Interviewer: The target is a YbjN domain-containing protein from Acinetobacter, possibly a single domain of it: MILPSNQINSQTIANALKNAFIDVIDVEDRGFSVKIEDIYFDVRVDAENERINLQLIHNIAEFSNENMFKLVIASNETNKEKTFIKSSILEYEDRIFLQIEYTIRYDKGLNMPQFVSDLRFFDRVALASIRDHFRGVV

The starting design is an 84-residue minibinder: SREEYLRRLMRQYVRSFVHSAEDLAPYLEGGDEEDREEFEELLSQMNHYGFRFLSSSDDDGDYREAFRDFLKLEDAFFRLLEKL

Here is the predicted structure of the unmutated complex.
Amino acid sequence: MILPSNQINSQTIANALKNAFIDVIDVEDRGFSVKIEDIYFDVRVDAENERINLQLIHNIAEFSNENMFKLVIASNETNKEKTFIKSSILEYEDRIFLQIEYTIRYDKGLNMPQFVSDLRFFDRVALASIRDHFRGVV
Amino acid sequence: SREEYLRRLMRQYVRSFVHSAEDLAPYLEGGDEEDREEFEELLSQMNHYGFRFLSSSDDDGDYREAFRDFLKLEDAFFRLLEKL
Repeated sequence: MILPSNQINSQTIANALKNAFIDVIDVEDRGFSVKIEDIYFDVRVDAENERINLQLIHNIAEFSNENMFKLVIASNETNKEKTFIKSSILEYEDRIFLQIEYTIRYDKGLNMPQFVSDLRFFDRVALASIRDHFRGVV
Repeated sequence: SREEYLRRLMRQYVRSFVHSAEDLAPYLEGGDEEDREEFEELLSQMNHYGFRFLSSSDDDGDYREAFRDFLKLEDAFFRLLEKL
């Protein structure tokens, strides 16, 4: 099933995923959360640019210059090794957060079987990235 | 703005954490009754303070204080998990 680009919003995508028996939570105008197998992550809809951003954020360490330096290096290694995802490190309230993102364009429509496959891929690669590049770094 | 962006990310984090914690309840079924009661109390408090953060105003430091309060509960939650 392909959803036309002009029908894509948070609610239409969420409804299609529910019909595929995927757990969808906290549906809002700009997105919702899903749990596929292992992690909860957000599905954010950017209608202006006709893209969907899959997004994980993880509280990974207490802030220090040493921790920040180590985690930025690990993030760079992740970006070098893991195809299709972007990882970044940010500080908020004396904690360091890891952000992992994956972007899907739908300017020609959204193929739902492919989108579900992308959700499952993101679940696997986000978890693998944490295990492979961030575990034990701090 | 950058602050607005970070606030949206932290709202996502808080929601995801609470849901992940709720999913752990079945795995405590075989545990100590006192630990199960402590878990339920922490989860109740996390839902309460998480709601405070999610409903806090964008225009003052109230949301930062609410977030710090939530982080304290997160710390207590991980200490409980270490006992298990």

Where do they meet?

Designer: The binder's first and third helices lie against the target's strands and neighbouring loops. There the target offers nonpolar and aromatic side chains, including Tyr40, Ile57, Tyr92 and Phe97, among charged ones such as Asp26, Glu28, Lys35 and Glu93. Every structure and outcome here is a computed prediction, not a laboratory measurement. Each variant is compared with the reference, meaning the best design so far.

Interviewer: What happens with tyrosine in place of both Glu3 and Phe67 on the binder?

Designer: The variant underperforms by a wide margin in silico. In the reference, Glu3 only grazes the target's Tyr92, while Phe67, on the third helix, rests against Tyr92, Glu93 and Phe97. An added hydroxyl might fit poorly there, but the variant has no reliable predicted placement, and either mutation could be responsible.

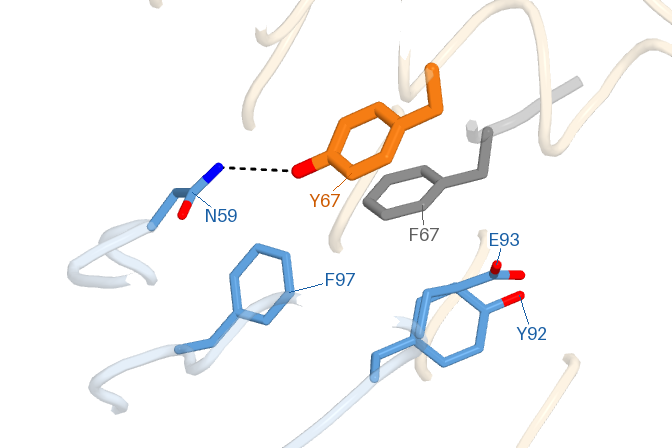
Tyrosine in place of Phe67 near the target's Tyr92, Glu93 and Phe97, with the old side chain gray, the new one orange and target residues blue. Dashes in these pictures mark polar contacts in a single prediction; the discussion ignores those that don't recur across predictions.

Interviewer: And alanine in place of the binder's Tyr5?

Designer: It performs about the same in silico. Tyr5, on the first helix, hydrogen-bonds to the target's Gln99, whereas alanine makes no lasting contact. The binder's Gln12 gains a hydrogen bond to the target's Gln55, so the lost bond seems dispensable or compensated.

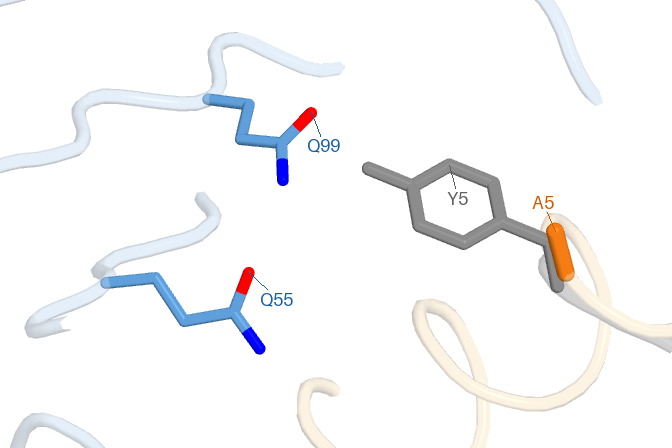
Alanine in place of Tyr5, with the target's Gln55 and Gln99.

Interviewer: How about glutamine in place of the binder's Tyr13, with asparagine in place of Arg68?

Designer: In silico, that pair badly underperforms. Tyr13 lies against the target's Ile57, Asn59 and Phe97, and Arg68 forms a salt bridge with its Glu93. The variant gives up an aromatic ring and a charge together and cannot be placed with confidence, so their shares are unclear.

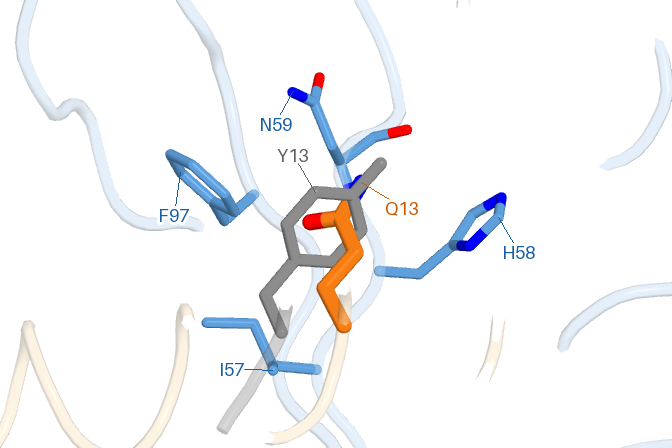
Glutamine in place of Tyr13, beside the target's Ile57, Asn59 and Phe97.

Interviewer: What of phenylalanine in place of the binder's His19, with isoleucine in place of Phe67?

Designer: This variant heavily underperforms in silico. His19 touches the target's Ile25 and Tyr40 and hydrogen-bonds to Asp26, a bond phenylalanine cannot make. Isoleucine, meanwhile, lacks the flat ring Phe67 sets against the target's Tyr92 and Phe97. Either could matter, but no dependable model of the complex emerges.

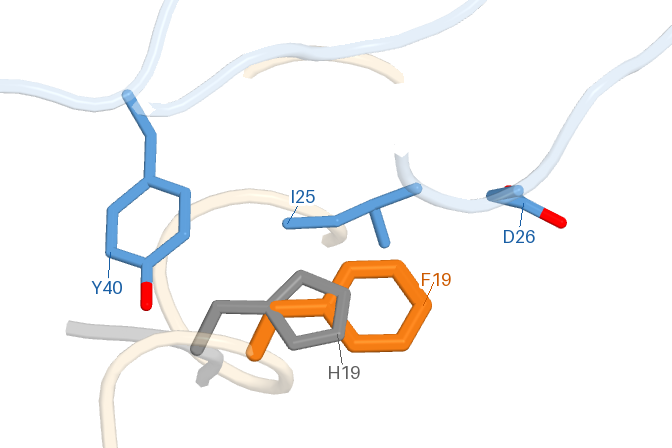
Phenylalanine in place of His19, with the target's Ile25, Asp26 and Tyr40.

Interviewer: Suppose the binder has glutamine in place of Asp23.

Designer: Then it underperforms in silico. Asp23, on the first helix, forms a salt bridge with the target's Lys35, and both touches and hydrogen-bonds to Tyr40. Glutamine is longer and neutral, so losing the charge pair is a plausible cause, though the variant's position on the target is uncertain.

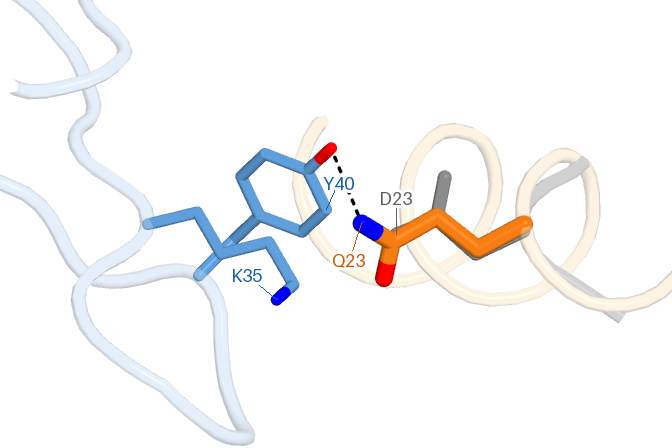
Glutamine in place of Asp23, near the target's Lys35 and Tyr40.

Interviewer: And isoleucine in place of the binder's Gln12?

Designer: It outperforms the reference by a large margin in silico. Gln12 touches the target's Asp42 and Ile57 and hydrogen-bonds to the backbone of Gln55. Isoleucine gives up that bond and nestles against all of those residues. A branched hydrocarbon probably suits the surface around Ile57 and avoids the cost of stripping water from an amide. The gain comes despite losses elsewhere, including the salt bridge from the binder's Arg15 to the target's Asp26. Ile12 is carried forward.

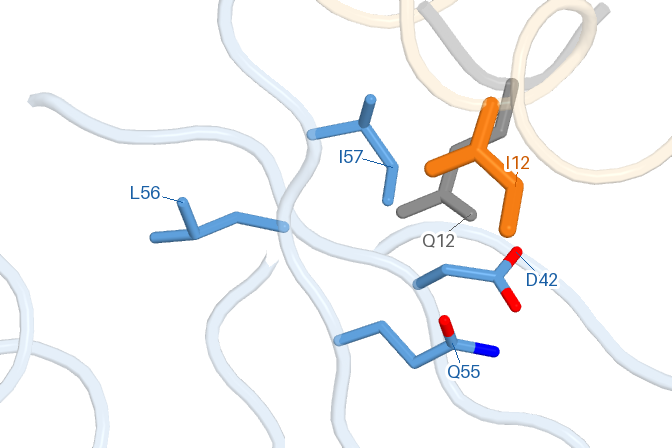
Isoleucine in place of Gln12, with the target's Asp42, Gln55 and Ile57.

Interviewer: What about tryptophan in place of the binder's Leu6, with tyrosine in place of Arg64?

Designer: The combination underperforms in silico. On the first helix, tryptophan extends leucine's contact with the target's Tyr92 to Leu90. On the third, tyrosine loses arginine's salt bridge to Glu93 and merely brushes the target. The binder's Phe67 also loses touch with the target's Phe97. Lost charge or added bulk could explain the result.

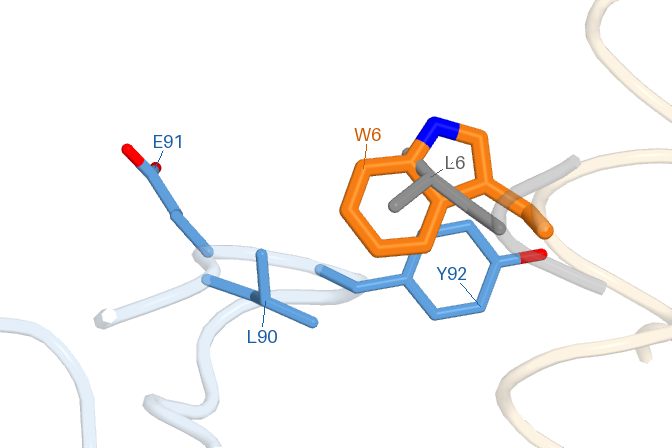
Tryptophan in place of Leu6, beside the target's Leu90 and Tyr92.

Interviewer: And leucine in place of the binder's Arg8, with aspartate in place of His19?

Designer: This also underperforms in silico. Leucine removes a positive charge near the target's Arg44, which it hardly touches. Aspartate still meets the target's Tyr40, but loses the Ile25 contact and puts a negative charge beside Asp26, histidine's hydrogen-bond partner. That repulsion is a likely culprit, although the mutations are not separated.

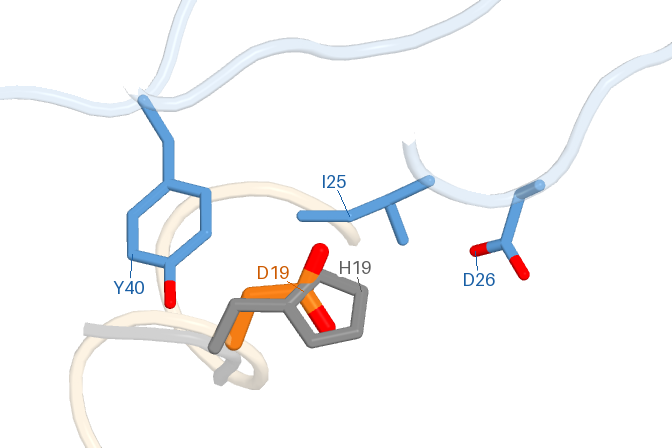
Aspartate in place of His19, with the target's Ile25, Asp26 and Tyr40.

Interviewer: How does serine in place of the binder's Arg64 fare?

Designer: It underperforms the reference in silico. The salt bridge to the target's Glu93 becomes a hydrogen bond from a short, neutral side chain. Since this is the only mutation, it suggests that arginine's charge or reach matters at this acidic loop.

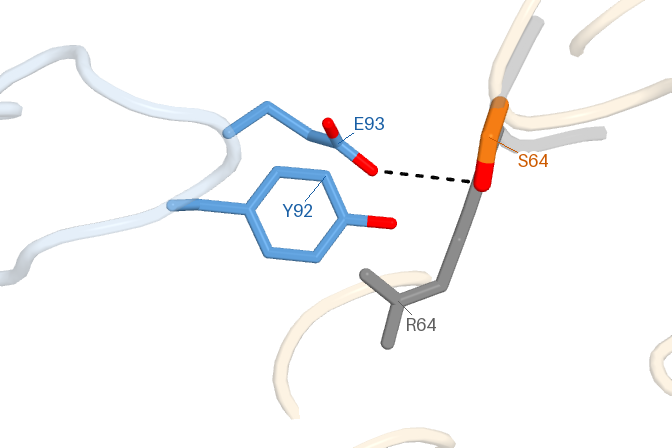
Serine in place of Arg64, near the target's Tyr92 and Glu93.

Interviewer: What follows from lysine in place of the binder's Arg15, with valine in place of Leu71?

Designer: Together they outperform the reference in silico. Lysine keeps the first helix's salt bridge to the target's Glu28, and the smaller valine keeps the third helix's contact with Arg95. The binder's Arg64 regains close contact with the target's Glu93, but such similar contacts hardly explain the gain, and neither mutation can take sole credit. Both join Ile12 in the reference.

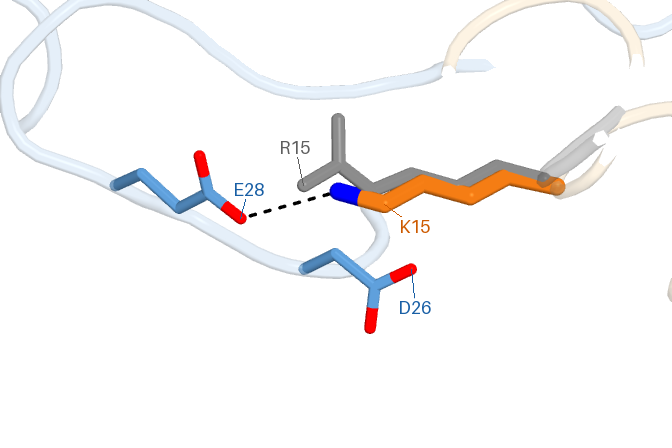
Lysine in place of Arg15, with the target's Asp26 and Glu28.

Interviewer: How about aspartate in place of the binder's Glu3, with leucine in place of Phe67?

Designer: In silico, it underperforms severely. In this reference, Glu3 leans on the target's Tyr92 and hydrogen-bonds to it, while the shorter aspartate scarcely reaches. Leucine keeps Phe67's contact with Tyr92 but loses the target's Glu93 and Phe97. Both substitutes seem too small, and either may contribute.

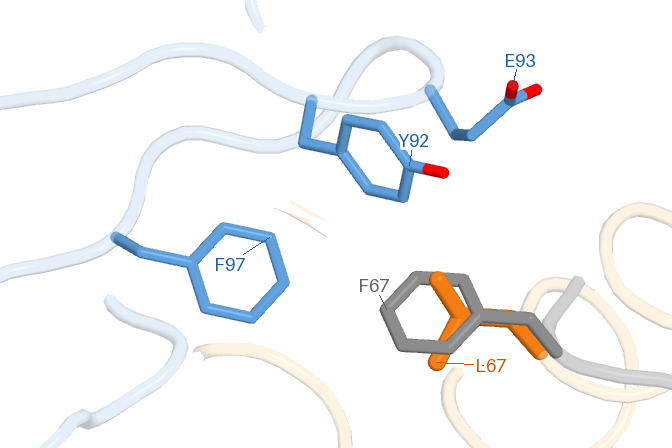
Leucine in place of Phe67, beside the target's Tyr92, Glu93 and Phe97.

Interviewer: And tryptophan in place of the binder's Tyr13, with glutamine in place of Arg64?

Designer: That variant greatly underperforms in silico. Tryptophan meets the same target residues as tyrosine: Ile57, Asn59 and Phe97. Glutamine still touches the target's Glu93, with a hydrogen bond replacing the salt bridge. The lost charge echoes the serine result, though the larger ring may also fit less well.

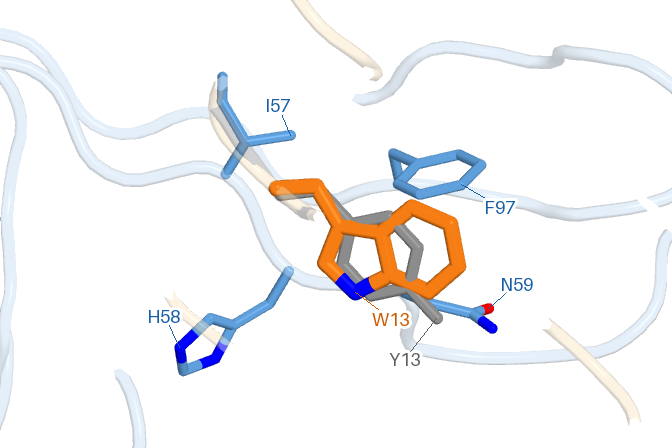
Tryptophan in place of Tyr13, with the target's Ile57, Asn59 and Phe97.

Interviewer: What about methionine in place of the binder's Leu6, with lysine in place of Arg64?

Designer: The variant holds level in silico. Methionine keeps leucine's contact with the target's Tyr92 and adds Leu90. Lysine preserves both the packing and the salt bridge at Glu93, consistent with binder position 64 needing a long, positive side chain. The reference stays.

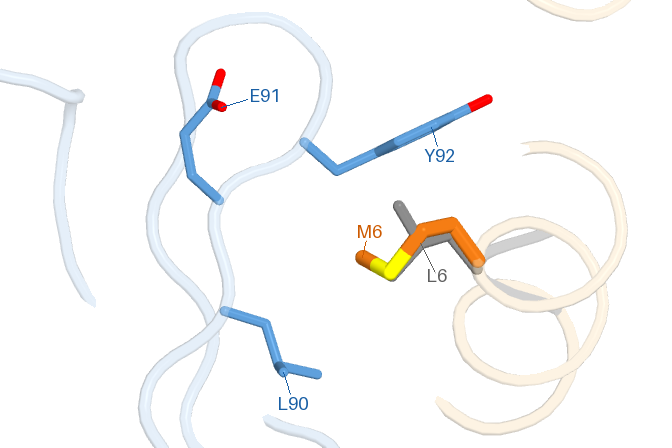
Methionine in place of Leu6, near the target's Leu90 and Tyr92.

Interviewer: And methionine in place of the binder's Tyr13?

Designer: It underperforms sharply in silico. Methionine still touches the target's Ile57, Asn59 and Phe97, and new polar contacts appear elsewhere, so the contacts alone don't explain the drop. Tyrosine's particular shape may be what counts, which would fit the glutamine and tryptophan variants too.

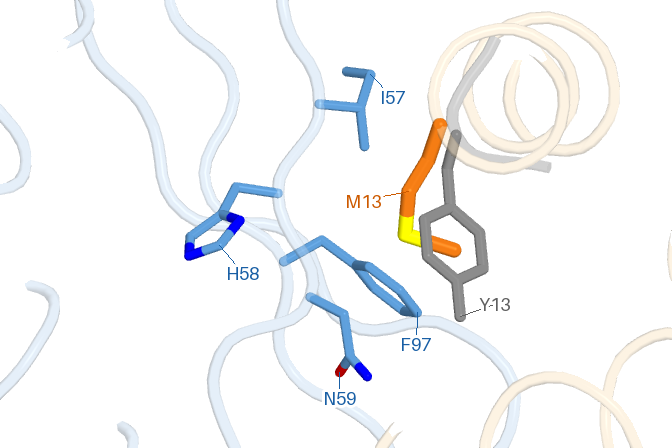
Methionine in place of Tyr13, beside the target's Ile57, Asn59 and Phe97.

Interviewer: What does arginine in place of the binder's His19 do?

Designer: In silico, it roughly matches the reference. Arginine keeps contact with the target's Ile25 and Tyr40, turns the hydrogen bond with Asp26 into a salt bridge and adds a hydrogen bond to Ser33. The binder's Ser20 loses touch with Tyr40. Either side chain seems able to partner Asp26, and histidine stays.

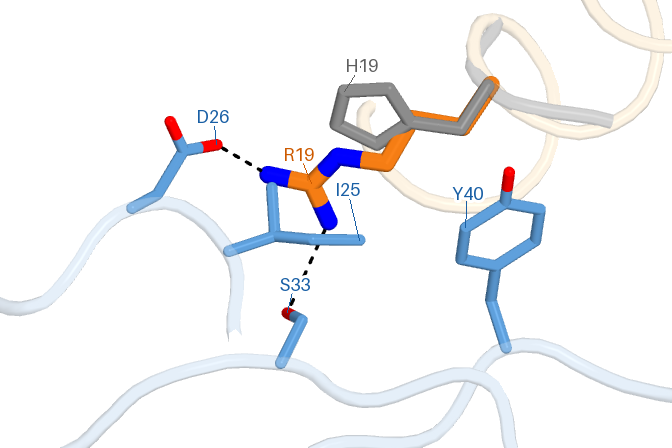
Arginine in place of His19, with the target's Ile25, Asp26, Ser33 and Tyr40.

Interviewer: And arginine in place of the binder's Ile12?

Designer: That mutation underperforms in silico. Arginine gains a salt bridge to the target's Asp42 and a hydrogen bond to Gln55, but leaves Ile57 and brings its charge close to Arg44. As with glutamine, polar bonds here appear to be worth less than isoleucine's nonpolar fit.

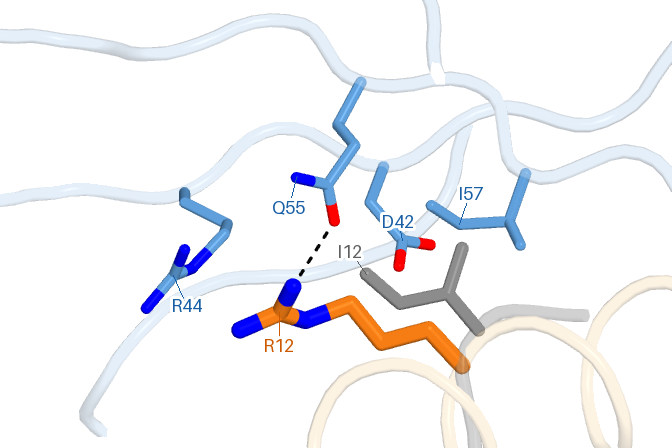
Arginine in place of Ile12, among the target's Asp42, Arg44, Gln55 and Ile57.

Interviewer: How about methionine in place of the binder's Leu6, with lysine in place of Leu9?

Designer: The pair is on a par with the reference in silico. Methionine again touches the target's Leu90 and Tyr92. Lysine keeps Leu9's contact with Ile57, adds packing against Leu90 and Gln99, and hydrogen-bonds to Gln55 and Gln99. Its hydrocarbon stem may stand in for leucine, but the extra contacts bring no clear gain, so neither mutation is kept.

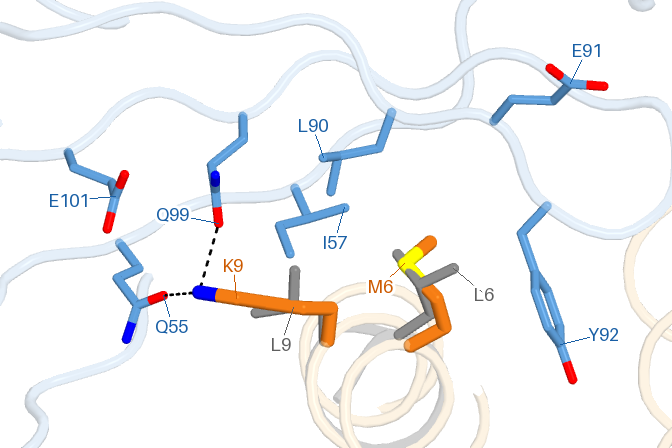
Lysine in place of Leu9 and methionine in place of Leu6, with the target's Gln55, Ile57, Leu90, Tyr92 and Gln99.

Interviewer: Which design comes out best overall?

Designer: The one carrying Ile12, Lys15 and Val71. It far outperforms the starting design in silico, with a confidently predicted interface. Its sequence is: SREEYLRRLMRIYVKSFVHSAEDLAPYLEGGDEEDREEFEELLSQMNHYGFRFLSSSDDDGDYREAFRDFVKLEDAFFRLLEKL

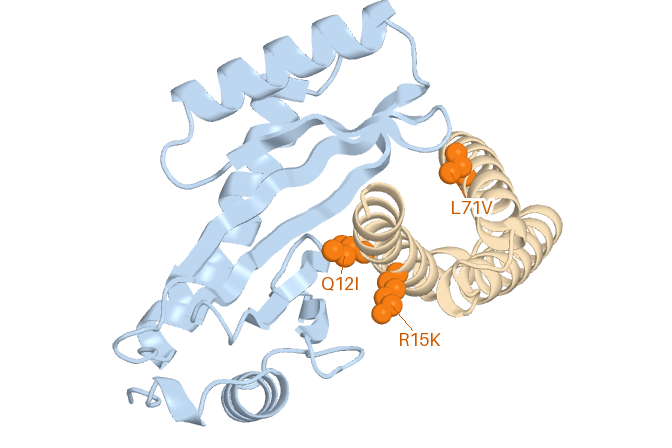
The final complex, with the target pale blue, the binder pale orange and side chains that differ from the start as orange spheres.

Interviewer: What does this target want from a binder?

Designer: The predictions favor close nonpolar packing on its strands, with matching charges around it. That means isoleucine at binder position 12 and tyrosine at 13, covering the target's Ile57. They also favor keeping Phe67 against the target's Tyr92 and Phe97, though its replacements all come with another mutation.

Around that patch, they favor binder Asp23 facing the target's Lys35, arginine or lysine at 64 facing Glu93, and histidine or arginine at 19 facing Asp26. Lys15 and Val71 are favored as a pair. Binder Tyr5 appears dispensable, and positions 6 and 9 tolerate some change.

They argue against glutamine or arginine at binder position 12, replacing Tyr13, neutralizing 23 or 64 and, less certainly, placing an acid beside the target's Asp26. Extra contacts alone do not predict a better design.